# Tuning an antibody against a bacterial DUF2750 protein

The target is a bacterial DUF2750 domain-containing protein: MSERIISAIKLGGQQLAAVVTLPGPERYEYFIKRVADAREVWGLYQDGWALAKTDDGTLVFPMWPASDYASLCAEYEWDGYDAQAFSLEELIDELLPQLEEDRVLPGVFYTPGDKGITPSVVQLIGDLEDELRRT

The starting antibody Fv, numbered sequentially along each chain: VH: QVQLVESGGGVVQPGRSLRLSCASSGFTFSSSAMHWVRQPPGKGLEWVAFISSSGRRKYYSDSVKGRFTISRDNSKNTVYLQMNSLRAEDTALYYCARFVGIFTLNNTTDYWGQGTLVTVSS VL: EIVLTQSPSSLSASVQDRVTITCRASQVINIYLAWFQQKPGKAPKLLIYAVKKLQSGVPSRFRGSGSGTDFTLTISSLQPEDFATYYCQQSESRPRTFGGGTKVDIK

Predicted structure:
Amino acid sequence: MSERIISAIKLGGQQLAAVVTLPGPERYEYFIKRVADAREVWGLYQDGWALAKTDDGTLVFPMWPASDYASLCAEYEWDGYDAQAFSLEELIDELLPQLEEDRVLPGVFYTPGDKGITPSVVQLIGDLEDELRRT
Amino acid sequence: QVQLVESGGGVVQPGRSLRLSCASSGFTFSSSAMHWVRQPPGKGLEWVAFISSSGRRKYYSDSVKGRFTISRDNSKNTVYLQMNSLRAEDTALYYCARFVGIFTLNNTTDYWGQGTLVTVSS
Amino acid sequence: EIVLTQSPSSLSASVQDRVTITCRASQVINIYLAWFQQKPGKAPKLLIYAVKKLQSGVPSRFRGSGSGTDFTLTISSLQPEDFATYYCQQSESRPRTFGGGTKVDIK
């Protein structure tokens, strides 16, 4: 994480700095809990959804648990994109089945300095549904 | 080539039941949410029901909730609409449809059947 | 539920005319506004999705625009095959809803 990124996070809120510096697996767990609680998910949009790639060229759909985290990434790799919300129901019923059909991976909680976790669609749906049952 | 073919429509008296079927081919049905949309004669389109790709999530318009049940059989690439307690206002051409997803990543299109007519009259 | 109000409900136009159809939403729609064309006796056909994205195979004379609650379908030079009824649809918020339709008739 560059010092410039850390400074921007502190200007936007102290909570953001704590979460963004977590390792990928811990950001994944944070995503599951926050999305199950808030019932909304965030992507980046500019005449189409932002995409990333794995090192082997597999397309990835990046997603975030709140607008501020998505917007932070929009200031770097996805300059010009806007944070756009969709519901947890739309994630499970619409997006994840579409990604599976298109052979695109969900990408959970990218940061400017660190890639997100890329679970399978089945694993992500399972983890979200398990969390919903706990609450 | 994508095809959606509805069947099961007909003329029935109020209070009776009908079961509509929609057979599909030419796309990955098991990964697609499916919809029923109806159009009364000379009127506009009205969304009726939704079923998720797995069949676990179902939603209905308020006008049919409690009377209609959507279901699917992914092994047969078929979606169904069980219509109970039919009323005159249910008279319409019934389409099954797969819409372009709100997250489409490629240039796919919507798919509609040609519709099956349901007429509810005394 | 988002109510979509189309205007006009019908219009008459000549071949080569510029035609504008509006769709006003009861709530803000960010992305998921689509336009469909329906000819008599046929199923609807997608023209435009995501406000302004032209579906493959749809002629470039069709254009979608708008933001917030106000959206427009424009046909820049009406052709004989464009006489149909046009519907807007939103999928921003459940349930999906359609506008009441705009019938475009030959003058």

Every structure and outcome here is a computed prediction, and none comes from measurement.

1. Problem: Heavy S53 grazes target P97, and heavy N106 in CDR-H3 hydrogen-bonds to target D102. What do heavy S53H and N106F do? Solution: The pair ranks higher than the start and is kept. H53 rests against target P97, F106 lies on target L59, D102 and V104, and heavy L105 picks up target W49. Covering nonpolar surface probably outweighs the lost hydrogen bond, though neither mutation is tested alone.

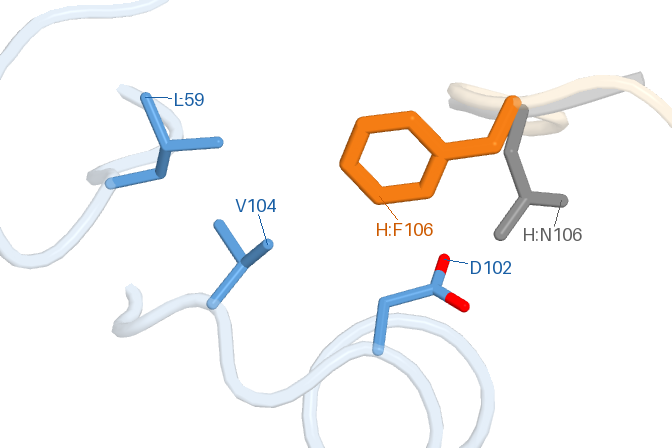
Heavy N106F beside target L59, D102 and V104, with the old side chain gray, the new one orange and target residues blue. Dashes in these pictures mark polar contacts in a single prediction; the text counts only contacts that most of the models share.

2. Problem: Heavy S52 in CDR-H2 sits against target D93, while light A50 just reaches target Y45. How do heavy S52R and light A50L fare? Solution: They come out far behind the best design so far and are dropped. The prediction cannot place the antibody reliably. Arginine may be too bulky here despite its complementary charge, but the leucine could also be responsible.

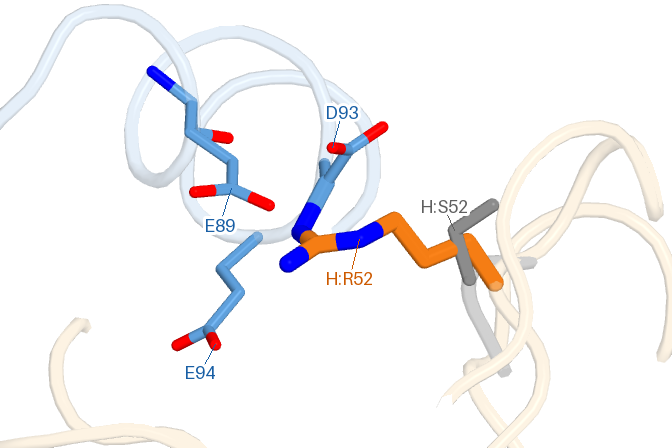
Heavy S52R with target E89, D93 and E94.

3. Problem: Light I31 in CDR-L1 leans on target Y45, W49 and Q84. What happens with light I31S? Solution: The ranking is essentially unchanged, and isoleucine stays. Serine only brushes target Q84, while heavy S31 gains contact with target P97. Isoleucine's packing apparently adds little, or the gain elsewhere offsets its loss.

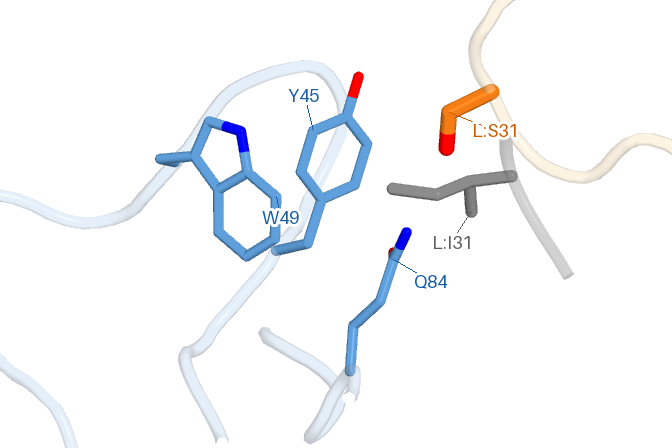
Light I31S with target Y45, W49 and Q84.

4. Problem: Heavy S31 in CDR-H1 touches target E101. What is the effect of heavy S31L? Solution: Leucine comes out ahead in the prediction and carries forward. It settles on target P97 and E100. Heavy H53 loses P97, while heavy T108 meets target Q98 and hydrogen-bonds to D102. A larger nonpolar side chain likely covers the proline ring and glutamate's carbon stem better than serine can.

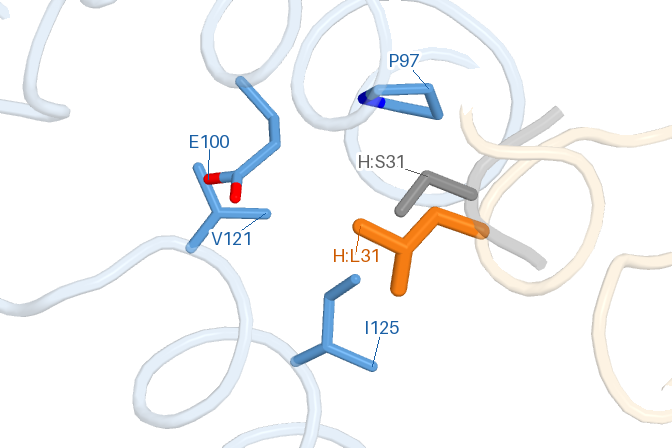
Heavy S31L near target P97 and E100, with the old binder laid onto the new pose.

5. Problem: Heavy S52 now only skims target D93, and heavy V100 in CDR-H3 meets target Q98 through packing and a backbone hydrogen bond. What follows from heavy S52R and V100L? Solution: The variant ranks far lower and is discarded. No dependable pose emerges. Both trials containing S52R end this way, which suggests crowding near target D93, although each includes another mutation.

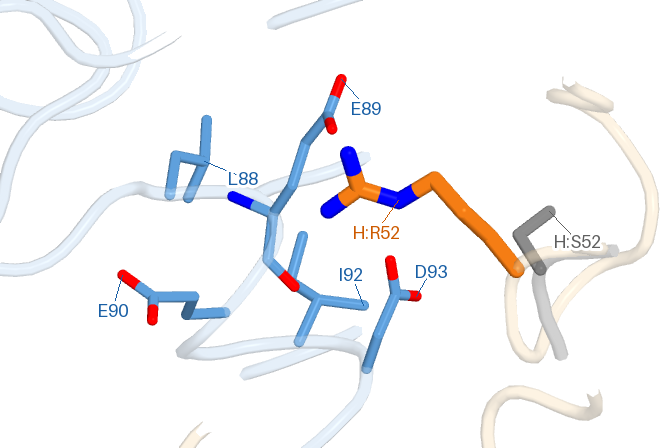
Heavy S52R near target E89, I92 and D93, with the variant laid onto the earlier design's pose.

6. Problem: Heavy A33 contacts target D93, and heavy G101 grazes target E94. Light I31 rests on target Q84, and light K53 lies against target D47, hydrogen-bonding to its backbone. What about heavy A33S and G101S with light I31F and K53Q? Solution: Together they rank higher, and all are kept. Heavy S33 hydrogen-bonds to the backbone of target D93, while heavy S101 brushes target E94 and Q98. Light F31 spans target Y45, W49 and Q84, and light Q53 touches Y45 and hydrogen-bonds to D47. Aromatic packing and the added polar contact plausibly help, but their shares cannot be separated.

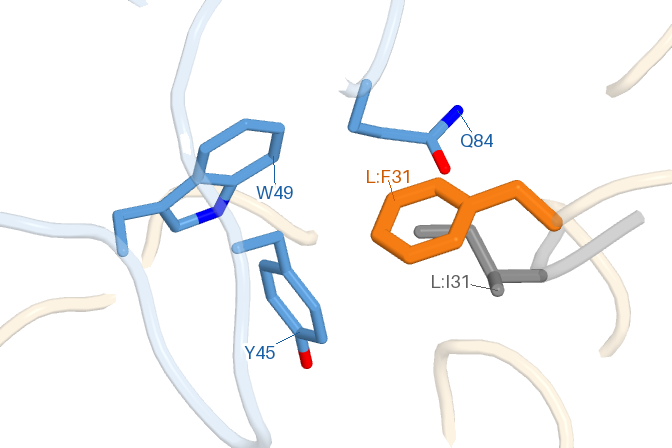
Light I31F with target Y45, W49 and Q84.

7. Problem: Heavy H53 touches target P97, heavy F103 nestles among target W49, F86, E90, E94 and L95, and heavy F106 covers target L59 and D102. Light A50 skims target Y45. Where do heavy H53N, F103M and F106Y plus light A50Y land? Solution: They come out far behind, and none is retained. With no trustworthy pose, contacts cannot explain the result. Removing the F103 ring from its largely hydrophobic site is one plausible cause.

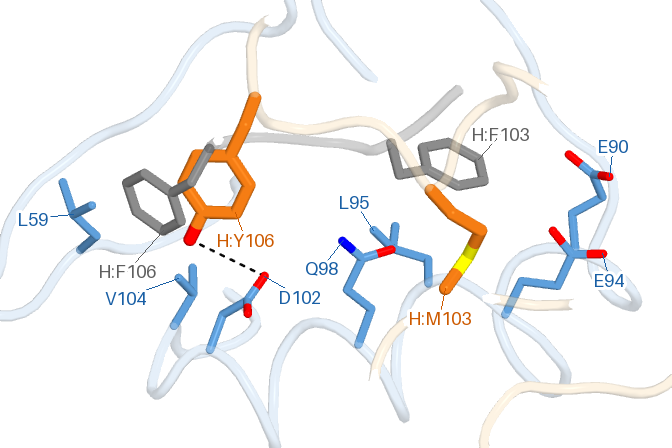
Heavy F103M and F106Y with target L59, E90, E94, L95, D102 and V104.

8. Problem: Heavy S54 in CDR-H2 has no lasting target contact, and light K52 forms a salt bridge with target D47. What do heavy S54R and light K52R change? Solution: This variant ranks higher and becomes the best design so far. Heavy R54 pairs with target E129, whereas light R52 only grazes D47 in this model. Target E89 gains a hydrogen bond from heavy Y59 and a salt bridge from light R94. Better charge pairing along the acidic helices is the likely benefit.

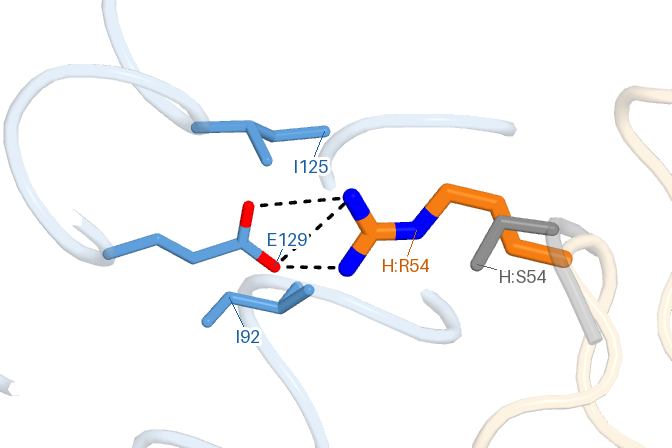
Heavy S54R with target I92, I125 and E129.

9. Problem: Light R96 in CDR-L3 makes no consistent contact with the target. How does light R96Y compare? Solution: It ranks far lower, so arginine stays. Tyrosine just reaches target E94, and heavy R98 gains a hydrogen bond to target Q98, neither of which explains the drop. Light R96 may support the neighbouring loops or supply useful positive charge near an acidic surface.

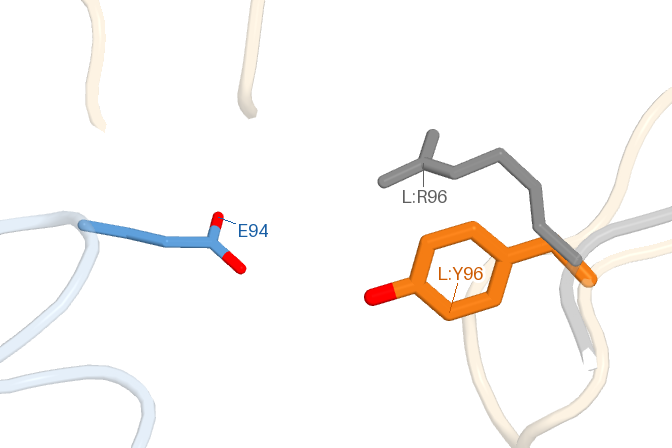
Light R96Y with target E94.

10. Problem: Heavy L31 covers target P97, E100 and E101, and heavy S33 hydrogen-bonds to target E94 and the D93 backbone. Heavy S101 brushes target E94 and Q98, and heavy F103 occupies its site by target W49, F86 and L95. What comes of heavy L31V, S33P, S101V and F103P? Solution: The set falls far behind in the prediction and is dropped. Its placement on the target is uncertain. The prolines remove a hydroxyl and an aromatic ring and may distort their loops, but no single mutation can be blamed.

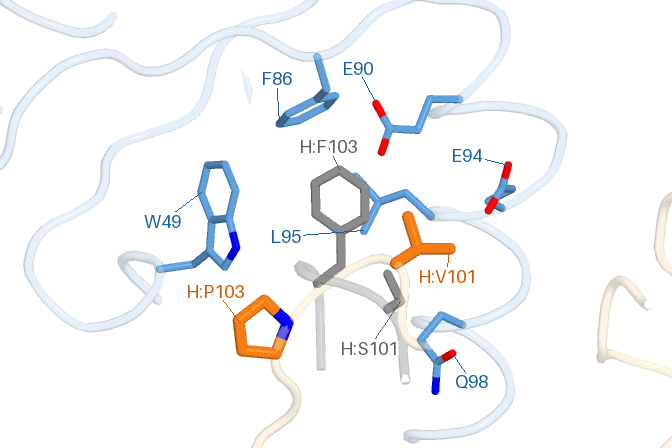
Heavy F103P and S101V with target W49, F86, E90, E94, L95 and Q98.

11. Problem: Heavy R54 forms a salt bridge with target E129, and light F31 lies on target Y45 and W49. What if they trade residue types, through heavy R54F and light F31R? Solution: The swap ranks far lower and is set aside. Heavy F54 finds no stable partner. Light R31 touches target Y45 and hydrogen-bonds to Q84 but leaves W49, and heavy Y59 loses its bond to target E89. The earlier arrangement seems better matched, with charge facing an acid and a ring facing rings.

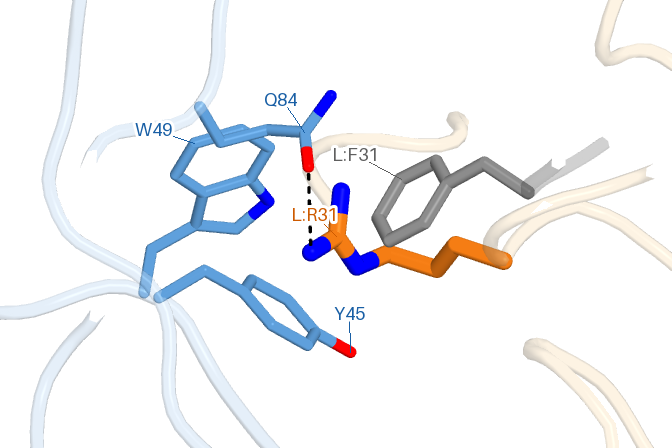
Light F31R with target Y45, W49 and Q84.

12. Problem: Heavy T109 in CDR-H3 has no regular partner on the target. What does heavy T109R do? Solution: It comes out ahead and is kept. Arginine makes no lasting contact either, so the contacts offer no explanation. Longer-range attraction to the acidic target or an effect on loop shape is possible.

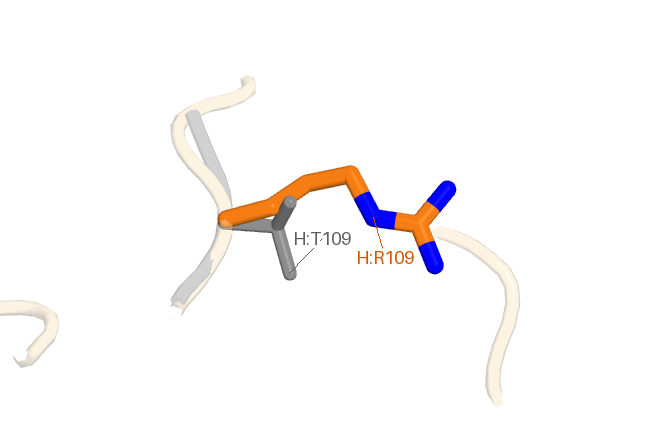
Heavy T109R, with no target residue close enough to draw.

13. Problem: Heavy H53 sits against target D93 and P97, and the backbone of heavy I102 hydrogen-bonds to target W49. How do heavy H53M and I102L fare? Solution: They rank far below the best design so far, and both are dropped. M53 retains only P97, while L102 preserves the backbone bond. Heavy T28, L31 and Y59 lose their contacts with target E101, P97 and E89, respectively. These scattered losses suggest that the altered side-chain shapes shift how the loops sit.

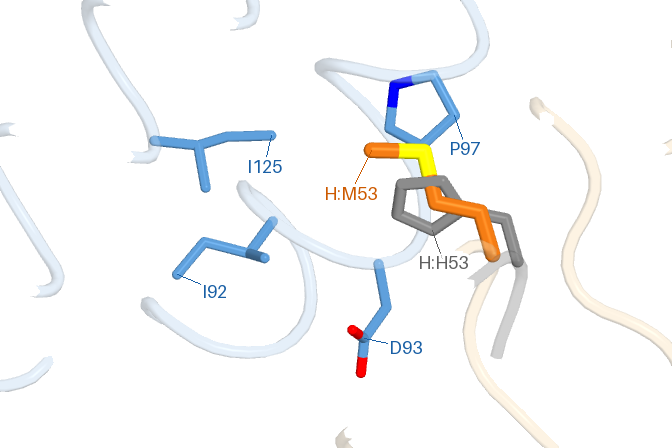
Heavy H53M with target I92, D93, P97 and I125.

14. Problem: Heavy R57 forms salt bridges with target E89 and D93, as heavy R98 does with target E101. Light F31 covers target Y45, W49 and Q84. What results from heavy R57G and R98S with light F31Y? Solution: The combination ranks lower and is not kept. Those salt bridges vanish and light Y31 misses W49, although light R94 gains a bridge to target E94. Lost charge pairing is a likely cause, and the tyrosine may contribute.

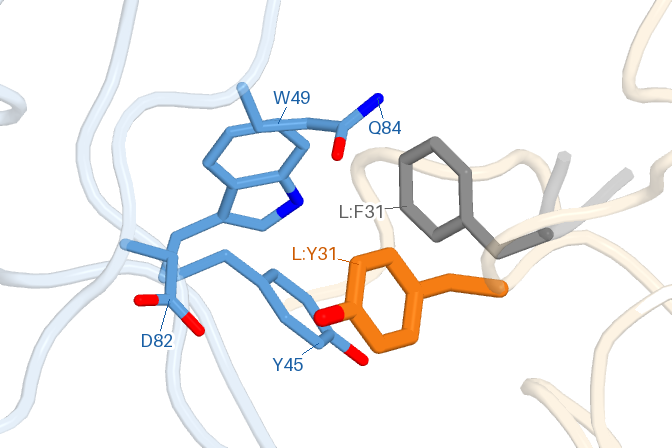
Light F31Y with target Y45, W49, D82 and Q84.

15. Problem: Heavy T104 grazes target Q98, light Y32 rests on and hydrogen-bonds to target E90, and light V51 has no persistent contact. What about heavy T104S with light Y32R and V51A? Solution: The prediction puts this variant ahead, and all three carry forward. Light R32 forms a salt bridge with target E90 and a hydrogen bond to the A85 backbone. Light R94 adds bridges to target D93 and E94, while heavy L105 loses target V104. The arginine offers the clearest explanation, but the other mutations, which make no stable contact, could act indirectly.

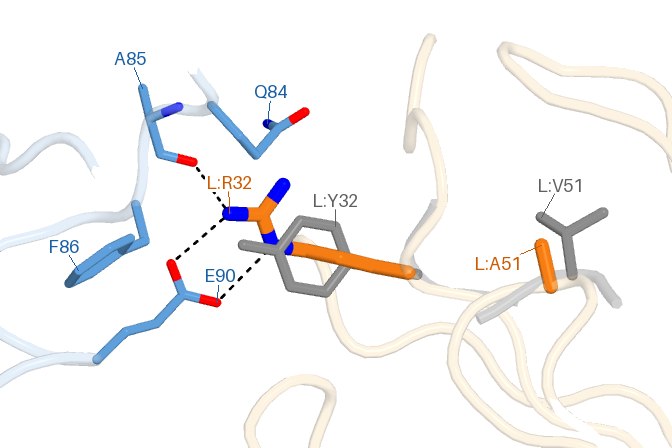
Light Y32R and V51A with target Q84, A85, F86 and E90.

16. Problem: Heavy L31 covers target P97, E100 and E101, heavy F106 lies on target L59, D102 and V104, and light R32 links target A85 and E90. What happens with heavy L31I and F106S plus light R32H? Solution: They come out behind and are dropped. Of those target partners, heavy I31 keeps only E101, heavy S106 hydrogen-bonds to D102, and light H32 scarcely reaches E90. Reduced nonpolar coverage and the missing salt bridge may both matter.

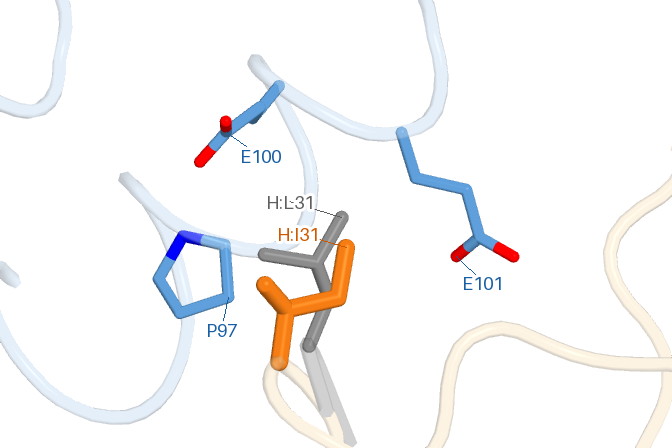
Heavy L31I with target P97, E100 and E101.

The best design overall comes from trial 15 and ranks far higher than the start, with a confidently predicted interface. It carries heavy S31L, A33S, S53H, S54R, G101S, T104S, N106F and T109R, and light I31F, Y32R, V51A, K52R and K53Q.

Its sequence is: VH: QVQLVESGGGVVQPGRSLRLSCASSGFTFSLSSMHWVRQPPGKGLEWVAFISHRGRRKYYSDSVKGRFTISRDNSKNTVYLQMNSLRAEDTALYYCARFVSIFSLFNTRDYWGQGTLVTVSS VL: EIVLTQSPSSLSASVQDRVTITCRASQVINFRLAWFQQKPGKAPKLLIYAARQLQSGVPSRFRGSGSGTDFTLTISSLQPEDFATYYCQQSESRPRTFGGGTKVDIK

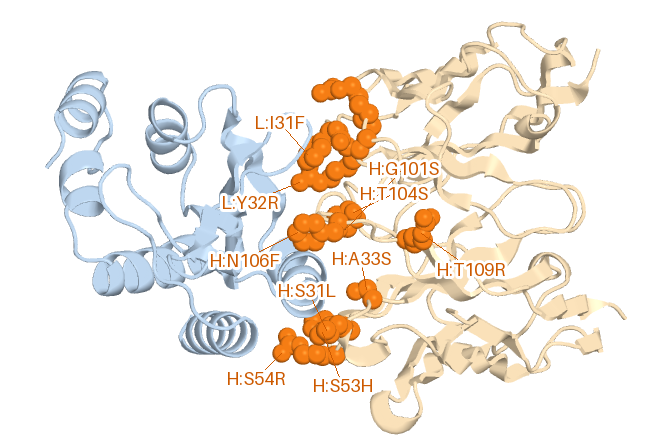
The whole final complex, with the target pale blue, the binder pale orange and side chains that differ from the start as orange spheres.

Against this target, the predictions favor hydrophobic packing surrounded by positive charge. Phenylalanine suits heavy 103, beside target W49, F86 and L95, and heavy 106, over target L59 and V104. Leucine at heavy 31 covers target P97 and has the support of a single-mutation trial. Phenylalanine at light 31 fits target Y45 and W49, though its own contribution is less certain.

For the acidic helices, the predictions favor arginine: heavy 54 and 56 face target E129, heavy 57 and light 94 face target E89 and D93, heavy 98 faces target E101, and light 32 faces target E90. Arginine is also preferred at light 96 and heavy 109, even without lasting contacts. Close to target D93, small side chains appear to fit, with serine at heavy 33 and 52.

The predictions argue most directly against light R96Y. On the weaker evidence of combined mutations, they also discourage arginine at heavy 52, proline at heavy 33 or 103, replacing heavy H53 or the interface phenylalanines, and removing arginines that pair with the target's acids.